# Editing an antibody Fv against an SPT4 homolog

The surface covered by the binder lay on a transcription elongation factor SPT4 homolog from Saliceae. It comprised a short helix bearing tryptophans and an arginine, neighbouring strands with aliphatic side chains, and loops carrying further basic residues.

Target sequence: MGSAAAQIPTSFGHELRACLRCRLVKTYDQFRESGCENCPFFKMDEDHERVVDCTTPNFTGIISVMDPSRSWAARWLRIGRFVPGCYTLAVSEALPEDLQNLCEDERVPYIPPKRV

Starting Fv: VH: EVQLLESGGGLEQPGGSLRLSCVVSGFTFSDGMHNWVRQAPGKGLEWVAIIDYDGSSIYHADSVKGRFTISRDDSKNTLFLQMNNLRAEDTAVYYCTTFLYDIGLGLIDFWGQGTLVTVSS VL: DIVMTQSPLSLPVSPGEPASISCRSTQSLFLDGLNFLDWYLQKPGQSPQLLIYLASNRYSGVPDRFSGSGSGTYFTLKISRVEAEDFGVYYCVQFVTPERTFGQGTKLEIK

The two are predicted to dock like this:
């Protein structure tokens, strides 16, 4: 069956951040504790600088997806291949270039946000 | 510049066939979910068919199921609608439309100008 | 089979006045915390253009006089002050399923 679910934010009143690659939403503390479940290669756990570099507080909207591989909503939103969890609809920043290079080195897809 | 250019419309008899084409440019063809939507003269919009961005899922409206087939040729950036066993109620302008989700801009939506299909004796 | 029903089907309004259009679905469009309902405007002789996606998000370039609201099976599009460029036919459409089912349309026309 599918991958283990990502952590769910413990409160929406805490500092929420979105992963710049996969759009997973968790609190800063959750990213600091165990990183991004879709992006273990970022190695955010116990690394403040990595959390700040790989995530953003500047995002719009949240969707909770329990079965992304079987959800038409998840297909429309391009999160159908990620683990169950909470995701943002959009981020306003791109992943820093050195971390984009890391994605290439790890042979994982990264599609930067398009600009007007 | 994004463009969706439909062609292949025209006049046909009931029971006949037509093949519509939509050439897509200005964005990566595999980033979009591609649709046909039709509009009969003086009527509203009716969804006809969808093919997802990797071709793995295809759906047709009940009104056309078994008669129409959506397909794609990624090497030519072209979406198709094969229309068989045409009926008078298939008379409509057929729009090619693409739904694209960008992680920074959100939903992006493109429509062609449409191609007219007329089915009459 | 989801059926989308719009009301009213014709809405005469003078420029400067507010307008409100409703859309009902026979099944909930709420999934995973979002409502999978879009609003389109089709001006005479033009292809449809997206106004609102996921019930309440304005599409790029859409003026803030347009707003969407609602949840589940009942949704509303509001125009706070109608302008000349707003006349045309408005459609709601669901996409919680692959069948992107449209409502019948609401013609916004000059009173």
């Amino acid at each position: 069956m599918g991958s283990a679910a990502a952590q769910i934010p413990t409160s929406f009143g805490h500092e929420l951040r979105a992963c710049l690659r996969c759009r997973l939403v968790k609190t800063y503390d959750q990213f600091r504790e165990s990183g991004c479940e879709n992006c273990p290669f970022f190695k955010m756990d116990e690394d403040h600088e990595r959390v700040v570099d790989c995530t953003t507080p500047n995002f719009t909207g949240i969707i909770s997806v329990m079965d992304p591989s079987r959800s038409w909503a998840a297909r429309w939103l391009r999160i159908g291949r990620f683990v169950p969890g909470c995701y943002t609809l959009a981020v306003s920043e791109a992943l820093p270039e050195d971390l984009q290079n890391l994605c290439e080195d790890e042979r994982v897809p990264y599609i930067p946000p398009k600009r007007v | 510049e994004v463009q969706l250019l439909e062609s292949g419309g025209g006049l046909e008899q009931p029971g006949g066939s037509l093949r519509l084409s939509c050439v897509v440019s200005g964005f990566t063809f595999s980033d979009g979910m591609h649709n046909w939507v039709r509009q009969a003269p003086g009527k509203g919009l009716e969804w006809v068919a969808i093919i997802d961005y990797d071709g793995s899922s295809i759906y047709h409206a009940d009104s056309v199921k078994g008669r129409f087939t959506i397909s794609r040729d990624d090497s030519k950036n072209t979406l198709f609608l094969q229309m068989n066993n045409l009926r008078a109620e298939d008379t409509a302008v057929y729009y090619c439309t693409t739904f694209l989700y960008d992680i920074g801009l959100g939903l992006i939506d493109f429509w062609g100008q449409g191609t007219l299909v007329t089915v009459s004796s | 089979d989801i059926v989308m029903t719009q009301s009213p089907l014709s809405l005469p309004v003078s420029p400067g006045e507010p307008a409100s259009i409703s859309c009902r679905s026979t099944q909930s469009l709420f999934l995973d915390g979002l409502n999978f309902l879009d609003w389109y405007l089709q001006k005479p002789g033009q292809s449809p253009q997206l106004l609102i996606y996921l019930a309440s998000n304005r599409y790029s370039g859409v003026p803030d006089r347009f707003s969407g609201s609602g949840s589940g099976t009942y949704f509303t599009l509001k125009i706070s002050r109608v302008e000349a460029e707003d006349f045309g036919v408005y459609y709601c459409v669901q996409f919680v399923t692959p069948e992107r089912t449209f409502g019948q349309g609401t013609k916004l026309e000059i009173k």

Binder residues are prefixed HC (heavy chain) or LC (light chain), and unprefixed residues belong to the target. Numbering is sequential along each chain and follows no antibody scheme. Each candidate was built on, and compared with, the best design so far, called the parent. All structures, and all gains, losses and ties, were computed rather than measured.

## HC I50L/G106A

The HC I50L/G106A candidate was predicted to lose affinity. In the parent, HC I50 of CDR-H2 rested against W76, while HC G106 of CDR-H3 made no stable contact. The candidate could not be placed reliably on the target, so the cause remained unclear.

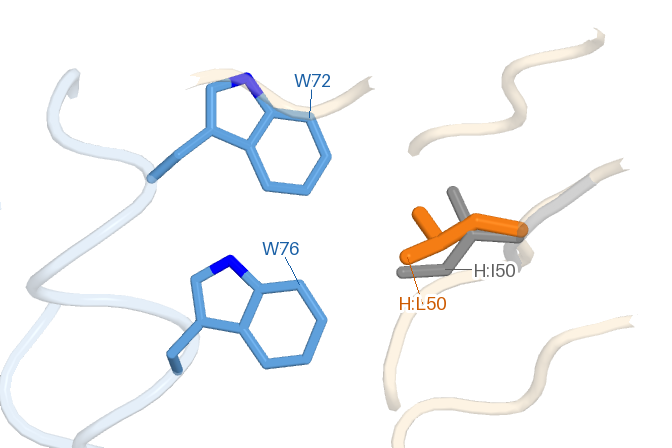
HC I50L near W72 and W76, laid onto the parent's pose, with the old side chain gray, the new one orange and target residues blue. In every panel, a dashed line is a polar contact in that particular model; some don't hold up in repeat predictions, and the text doesn't count them.

## HC Y53W/S57W / LC P98W

The predicted change in binding for HC Y53W/S57W / LC P98W was a decrease. HC Y53 and HC S57 had only grazed R75, and LC P98 of CDR-L3 had leaned on W72. The added tryptophans may have crowded the helix, but no trustworthy pose emerged to show it.

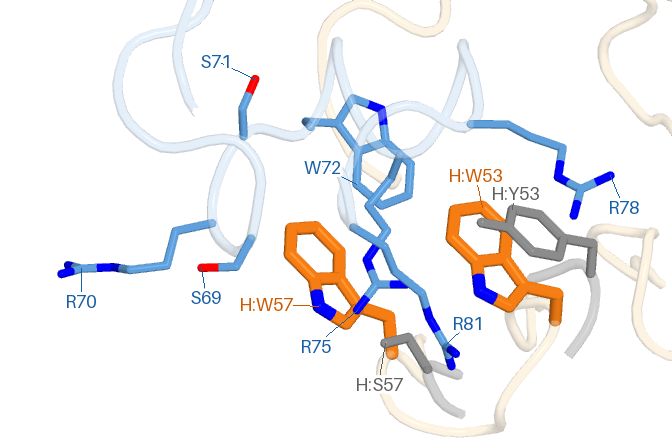
HC Y53W/S57W near W72, R75, R78 and R81.

## HC S57E / LC F95H

Judged against the parent, HC S57E / LC F95H improved predicted binding, and both edits were kept. Where serine had hardly reached, HC E57 lay along R75 and formed a salt bridge, a plausible source of the gain. LC H95 in CDR-L3 preserved ring packing on W76.

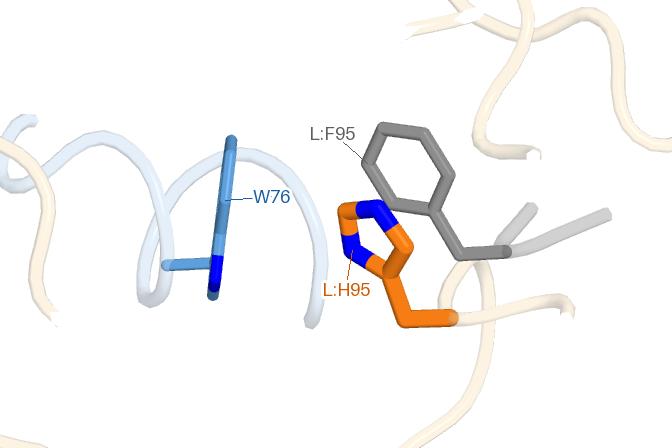
LC F95H beside W76.

## HC Y53V/E57D/Y101M

The HC Y53V/E57D/Y101M candidate lost a great deal of predicted affinity. HC Y53 had packed against W76 and R78 and hydrogen-bonded to the W76 backbone; valine did none of this. In CDR-H3, HC M101 retained the tyrosine's packing but not its hydrogen bond to the L89 backbone. HC D57 still paired with R75, so suspicion fell on the lost tyrosines.

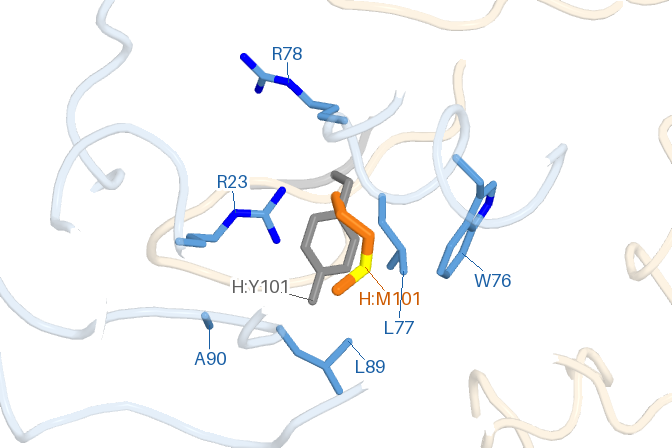
HC Y101M among R23, W76, L77, R78 and L89.

## HC G104Y / LC H95F

For HC G104Y / LC H95F, the computed effect was weaker binding. Tyrosine gave this CDR-H3 position new packing on S92, E93 and P113, and LC F95 met W76 much as histidine had. The contacts did not explain the loss, though replacing glycine can strain a loop.

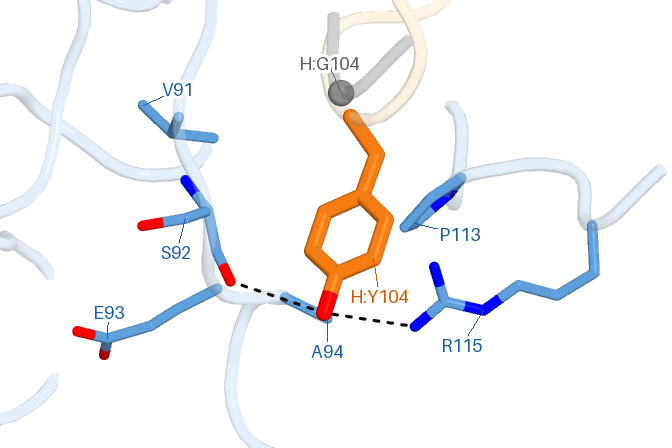
HC G104Y near S92, E93 and P113.

## HC D52N/E57Y

Relative to the parent, HC D52N/E57Y sharply diminished predicted binding. Both acids had formed salt bridges with R75. HC N52 fell out of contact, and HC Y57 offered only packing, which suggested that this arginine needed complementary charge.

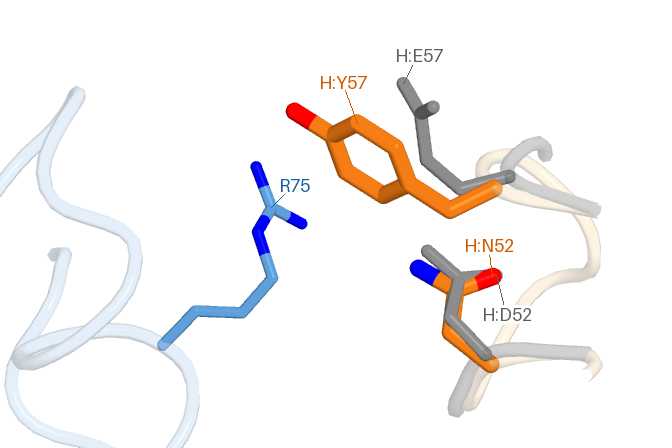
HC D52N/E57Y beside R75, with the old binder laid onto the new pose.

## HC Y101F/I103G / LC L31E

The HC Y101F/I103G / LC L31E candidate gained predicted affinity and became the parent. HC F101 lacked the hydroxyl that could bond to L89, but its backbone bonded to R78. HC G103 gave up isoleucine's packing while keeping the backbone pairing with V91. In CDR-L1, LC E31 turned a marginal contact into a hydrogen bond with S71 and packing on A73. No edit could be credited alone.

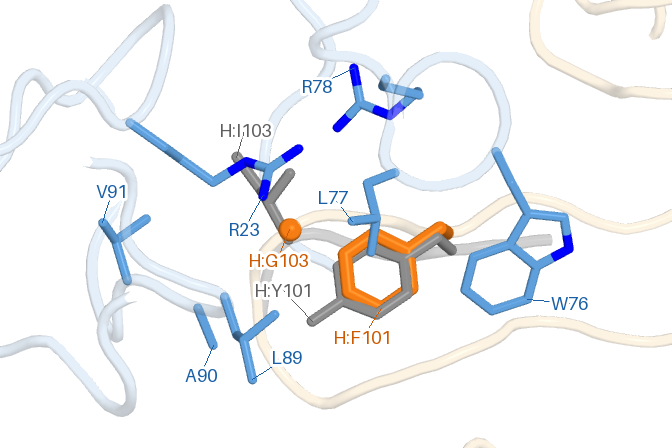
HC Y101F/I103G near R23, W76, L77, R78, L89 and V91.

## HC E57L

The modelled outcome for HC E57L was a large decrease in binding. Leucine lay against R75 just as glutamate had, though LC L34 and LC F36 lost contact with L77. The parent's HC E57 showed no salt bridge at this stage, but its negative charge near the arginine probably still mattered.

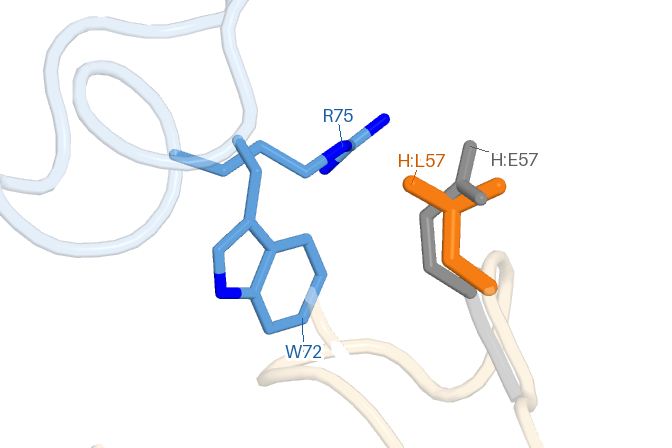
HC E57L beside W72 and R75.

## HC F101Y/G103I / LC H95F

Against the parent, HC F101Y/G103I / LC H95F weakened predicted binding. These reversions restored the tyrosine's bond to the L89 backbone and the isoleucine's packing on R23, V91 and P113. However, LC F95 could not make the hydrogen bond that LC H95 had formed with W76, perhaps offsetting the extra packing.

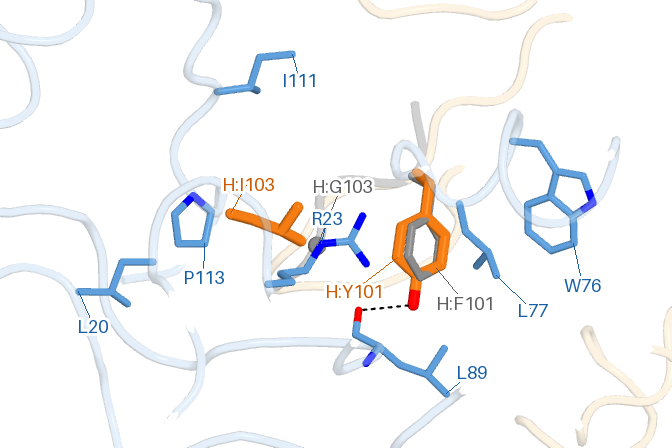
HC F101Y/G103I near R23, W76, L77, L89 and P113.

## HC I50R/G103P

The HC I50R/G103P candidate was predicted to lose much affinity. HC R50 still packed on W72, and HC P103 kept the V91 pairing while reaching I111. HC S56, though, lost its bond to R81. Positive charge beside a basic helix, or proline's rigidity, may have been responsible.

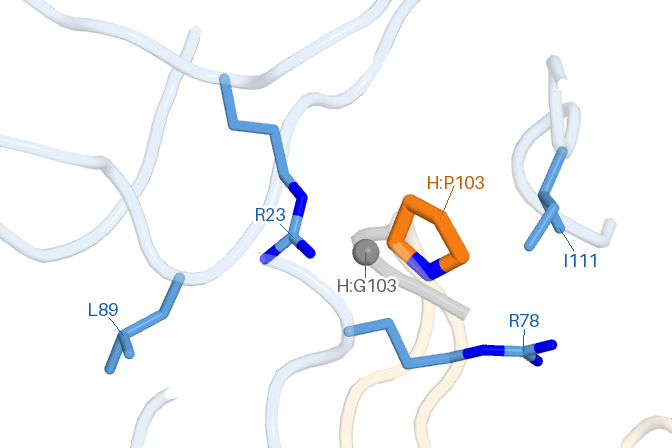
HC G103P near R23, R78, L89 and I111.

## HC D31E/Y53V

Computed binding fell with HC D31E/Y53V. In CDR-H1, HC E31 touched I111 as aspartate had. HC V53 again forfeited the tyrosine's hydrogen bond and packing at W76 and R78, and HC D54 lost its salt bridge to R75. The valine was the likelier cause.

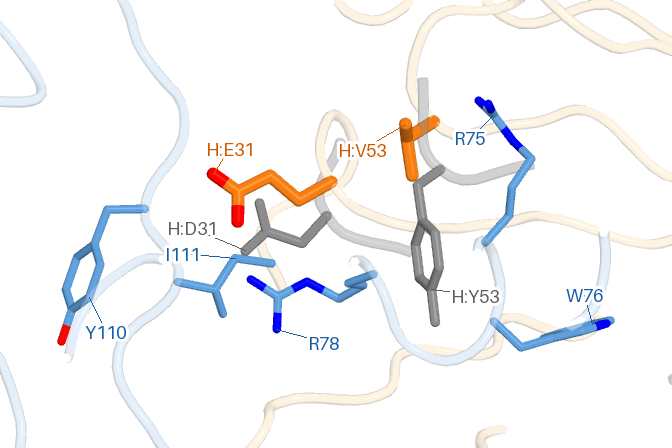
HC D31E/Y53V near R75, W76, R78 and I111.

## LC D32F

Compared with the parent, LC D32F strengthened predicted binding and was carried forward. This CDR-L1 aspartate had touched only V65, whereas phenylalanine spread across I63, V65, S71, A73 and A74. As a lone edit it earned the credit, presumably by covering a largely nonpolar patch between strand and helix.

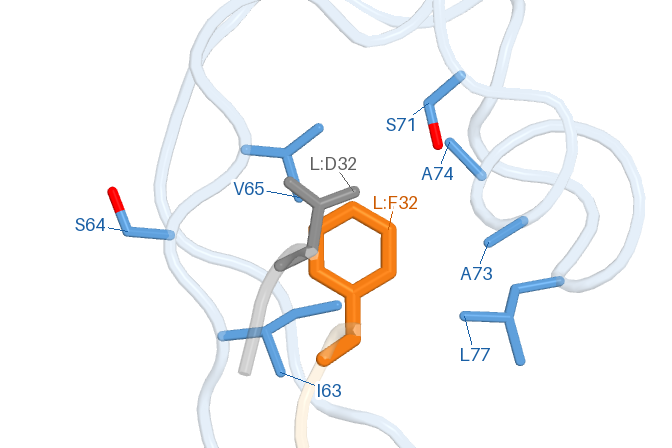
LC D32F among I63, V65, S71, A73 and A74.

## HC F99Y/L100V

The HC F99Y/L100V candidate roughly kept its predicted affinity, and the parent stayed. In CDR-H3, HC Y99 added a hydrogen bond to its packing on W76, while the shorter HC V100 drew back from I111. The effects may have cancelled.

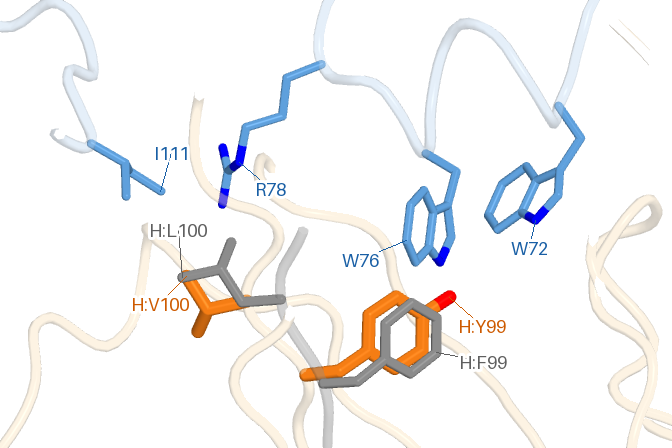
HC F99Y/L100V near W76, R78 and I111.

## HC D52Q / LC F32L

The predicted result of HC D52Q / LC F32L was a drop in binding. HC Q52 lost the aspartate's salt bridge to R75 and its packing on W72. LC L32 covered most of the phenylalanine's patch, missing S71. The lost charge seemed the larger change, although the edits were not separated.

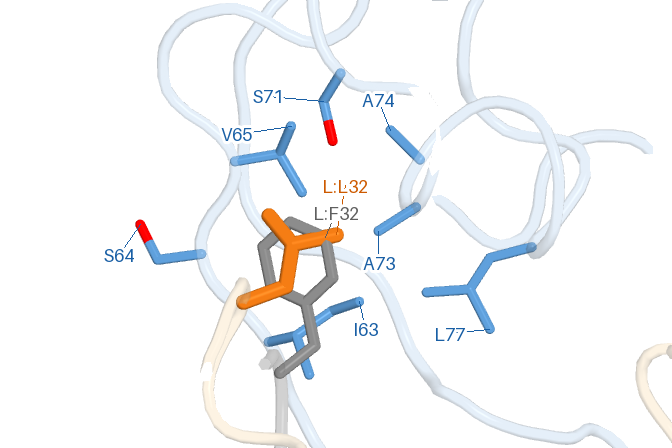
LC F32L among I63, V65, S71, A73 and A74.

## HC D54S / LC S60N/P98V

Set against the parent, HC D54S / LC S60N/P98V reduced predicted binding. Serine removed the salt bridge from HC D54 to R81, and neighbouring HC Y53 lost its hold on W76, which together might explain the decline. LC N60 in CDR-L2 remained peripheral, and LC V98 packed on W72 as proline had.

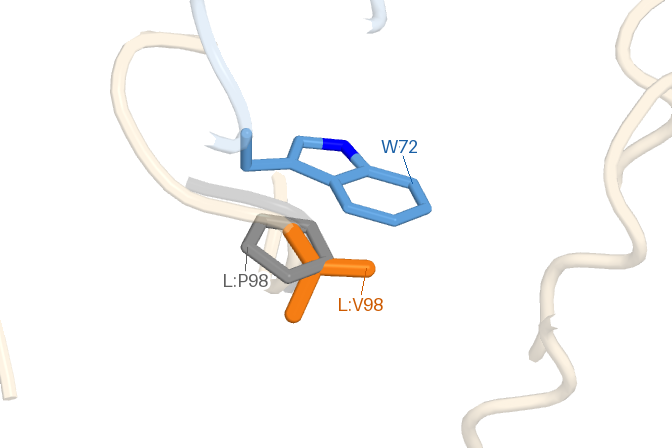
LC P98V beside W72.

## HC I108E / LC V96L

The HC I108E / LC V96L candidate gained predicted affinity and replaced the parent. HC E108 in CDR-H3 abandoned isoleucine's contact with V116, and LC L96 in CDR-L3, like valine, merely brushed W72 and A73. Neither contact explained the gain. It may have been indirect, since HC D54 regained R75 and the HC D31 backbone bonded to R78.

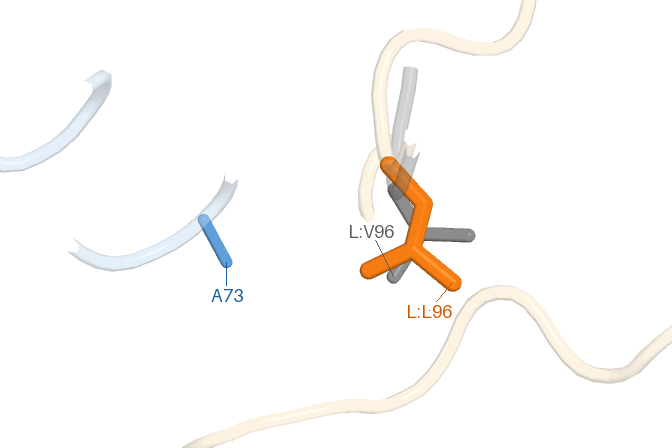
LC V96L beside A73.

## HC F99G/F101V

The modelled change for HC F99G/F101V was an increase in binding, and both edits were kept. HC G99 surrendered its ring's contact with W76. HC V101 still packed on W76, exchanged L77 for R78, and bonded to R78 through its backbone. The smaller residues may have let CDR-H3 reseat, because HC G103 added backbone pairing with I111 and HC E108 formed a salt bridge with K114.

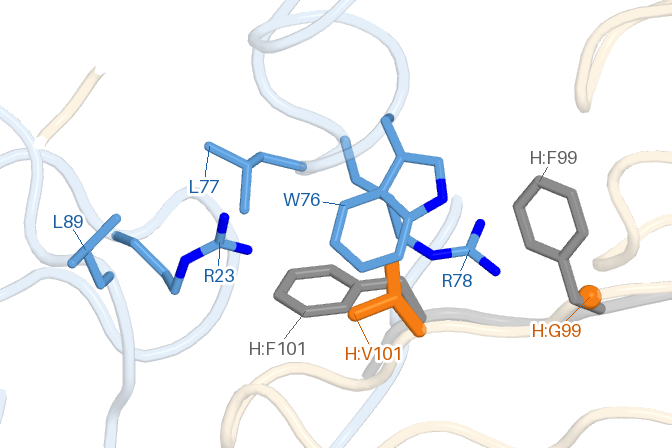
HC F99G/F101V near R23, W76, L77, R78 and L89.

## The resulting design

That candidate was the best overall, with a confidently modelled interface and predicted binding far better than the starting Fv's. It carried HC S57E/F99G/Y101V/I103G/I108E and LC L31E/D32F/F95H/V96L.

Final Fv: VH: EVQLLESGGGLEQPGGSLRLSCVVSGFTFSDGMHNWVRQAPGKGLEWVAIIDYDGSEIYHADSVKGRFTISRDDSKNTLFLQMNNLRAEDTAVYYCTTGLVDGGLGLEDFWGQGTLVTVSS VL: DIVMTQSPLSLPVSPGEPASISCRSTQSLFEFGLNFLDWYLQKPGQSPQLLIYLASNRYSGVPDRFSGSGSGTYFTLKISRVEAEDFGVYYCVQHLTPERTFGQGTKLEIK

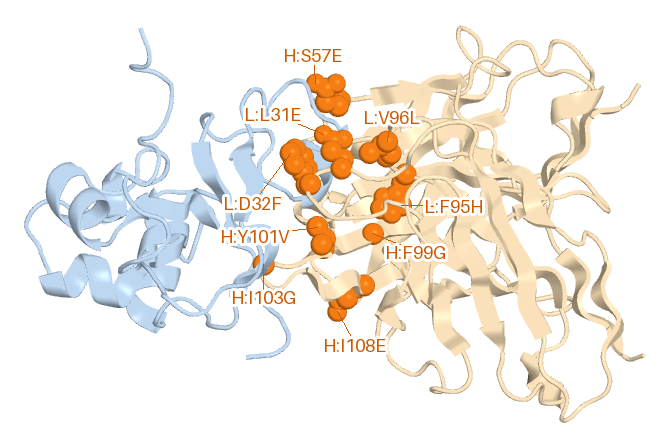
The final complex, with the target pale blue, the binder pale orange and side chains that differ from the start as orange spheres.

## What the target wanted

The predictions favored acids facing R75 and R81, at HC 52, 54 and 57. Every candidate that neutralized one of these fared worse, although HC E57 made no steady contact in the final model. Around W72 and W76, they favored keeping HC I50, HC Y53 and LC P98, with histidine at LC 95. The patch formed by I63, V65, A73 and A74 suited phenylalanine at LC 32 better than aspartate, and glutamate at LC 31 supplied a hydrogen bond to S71.

In CDR-H3, the predictions favored small residues at HC 99, 101 and 103, backbone bonds to R78, V91 and I111, and an acid at HC 108 near K114, though these edits were only tested in combination. They argued against added bulk in this loop, a shortened side chain at HC 53 and, more tentatively, positive charge or several new tryptophans beside the helix.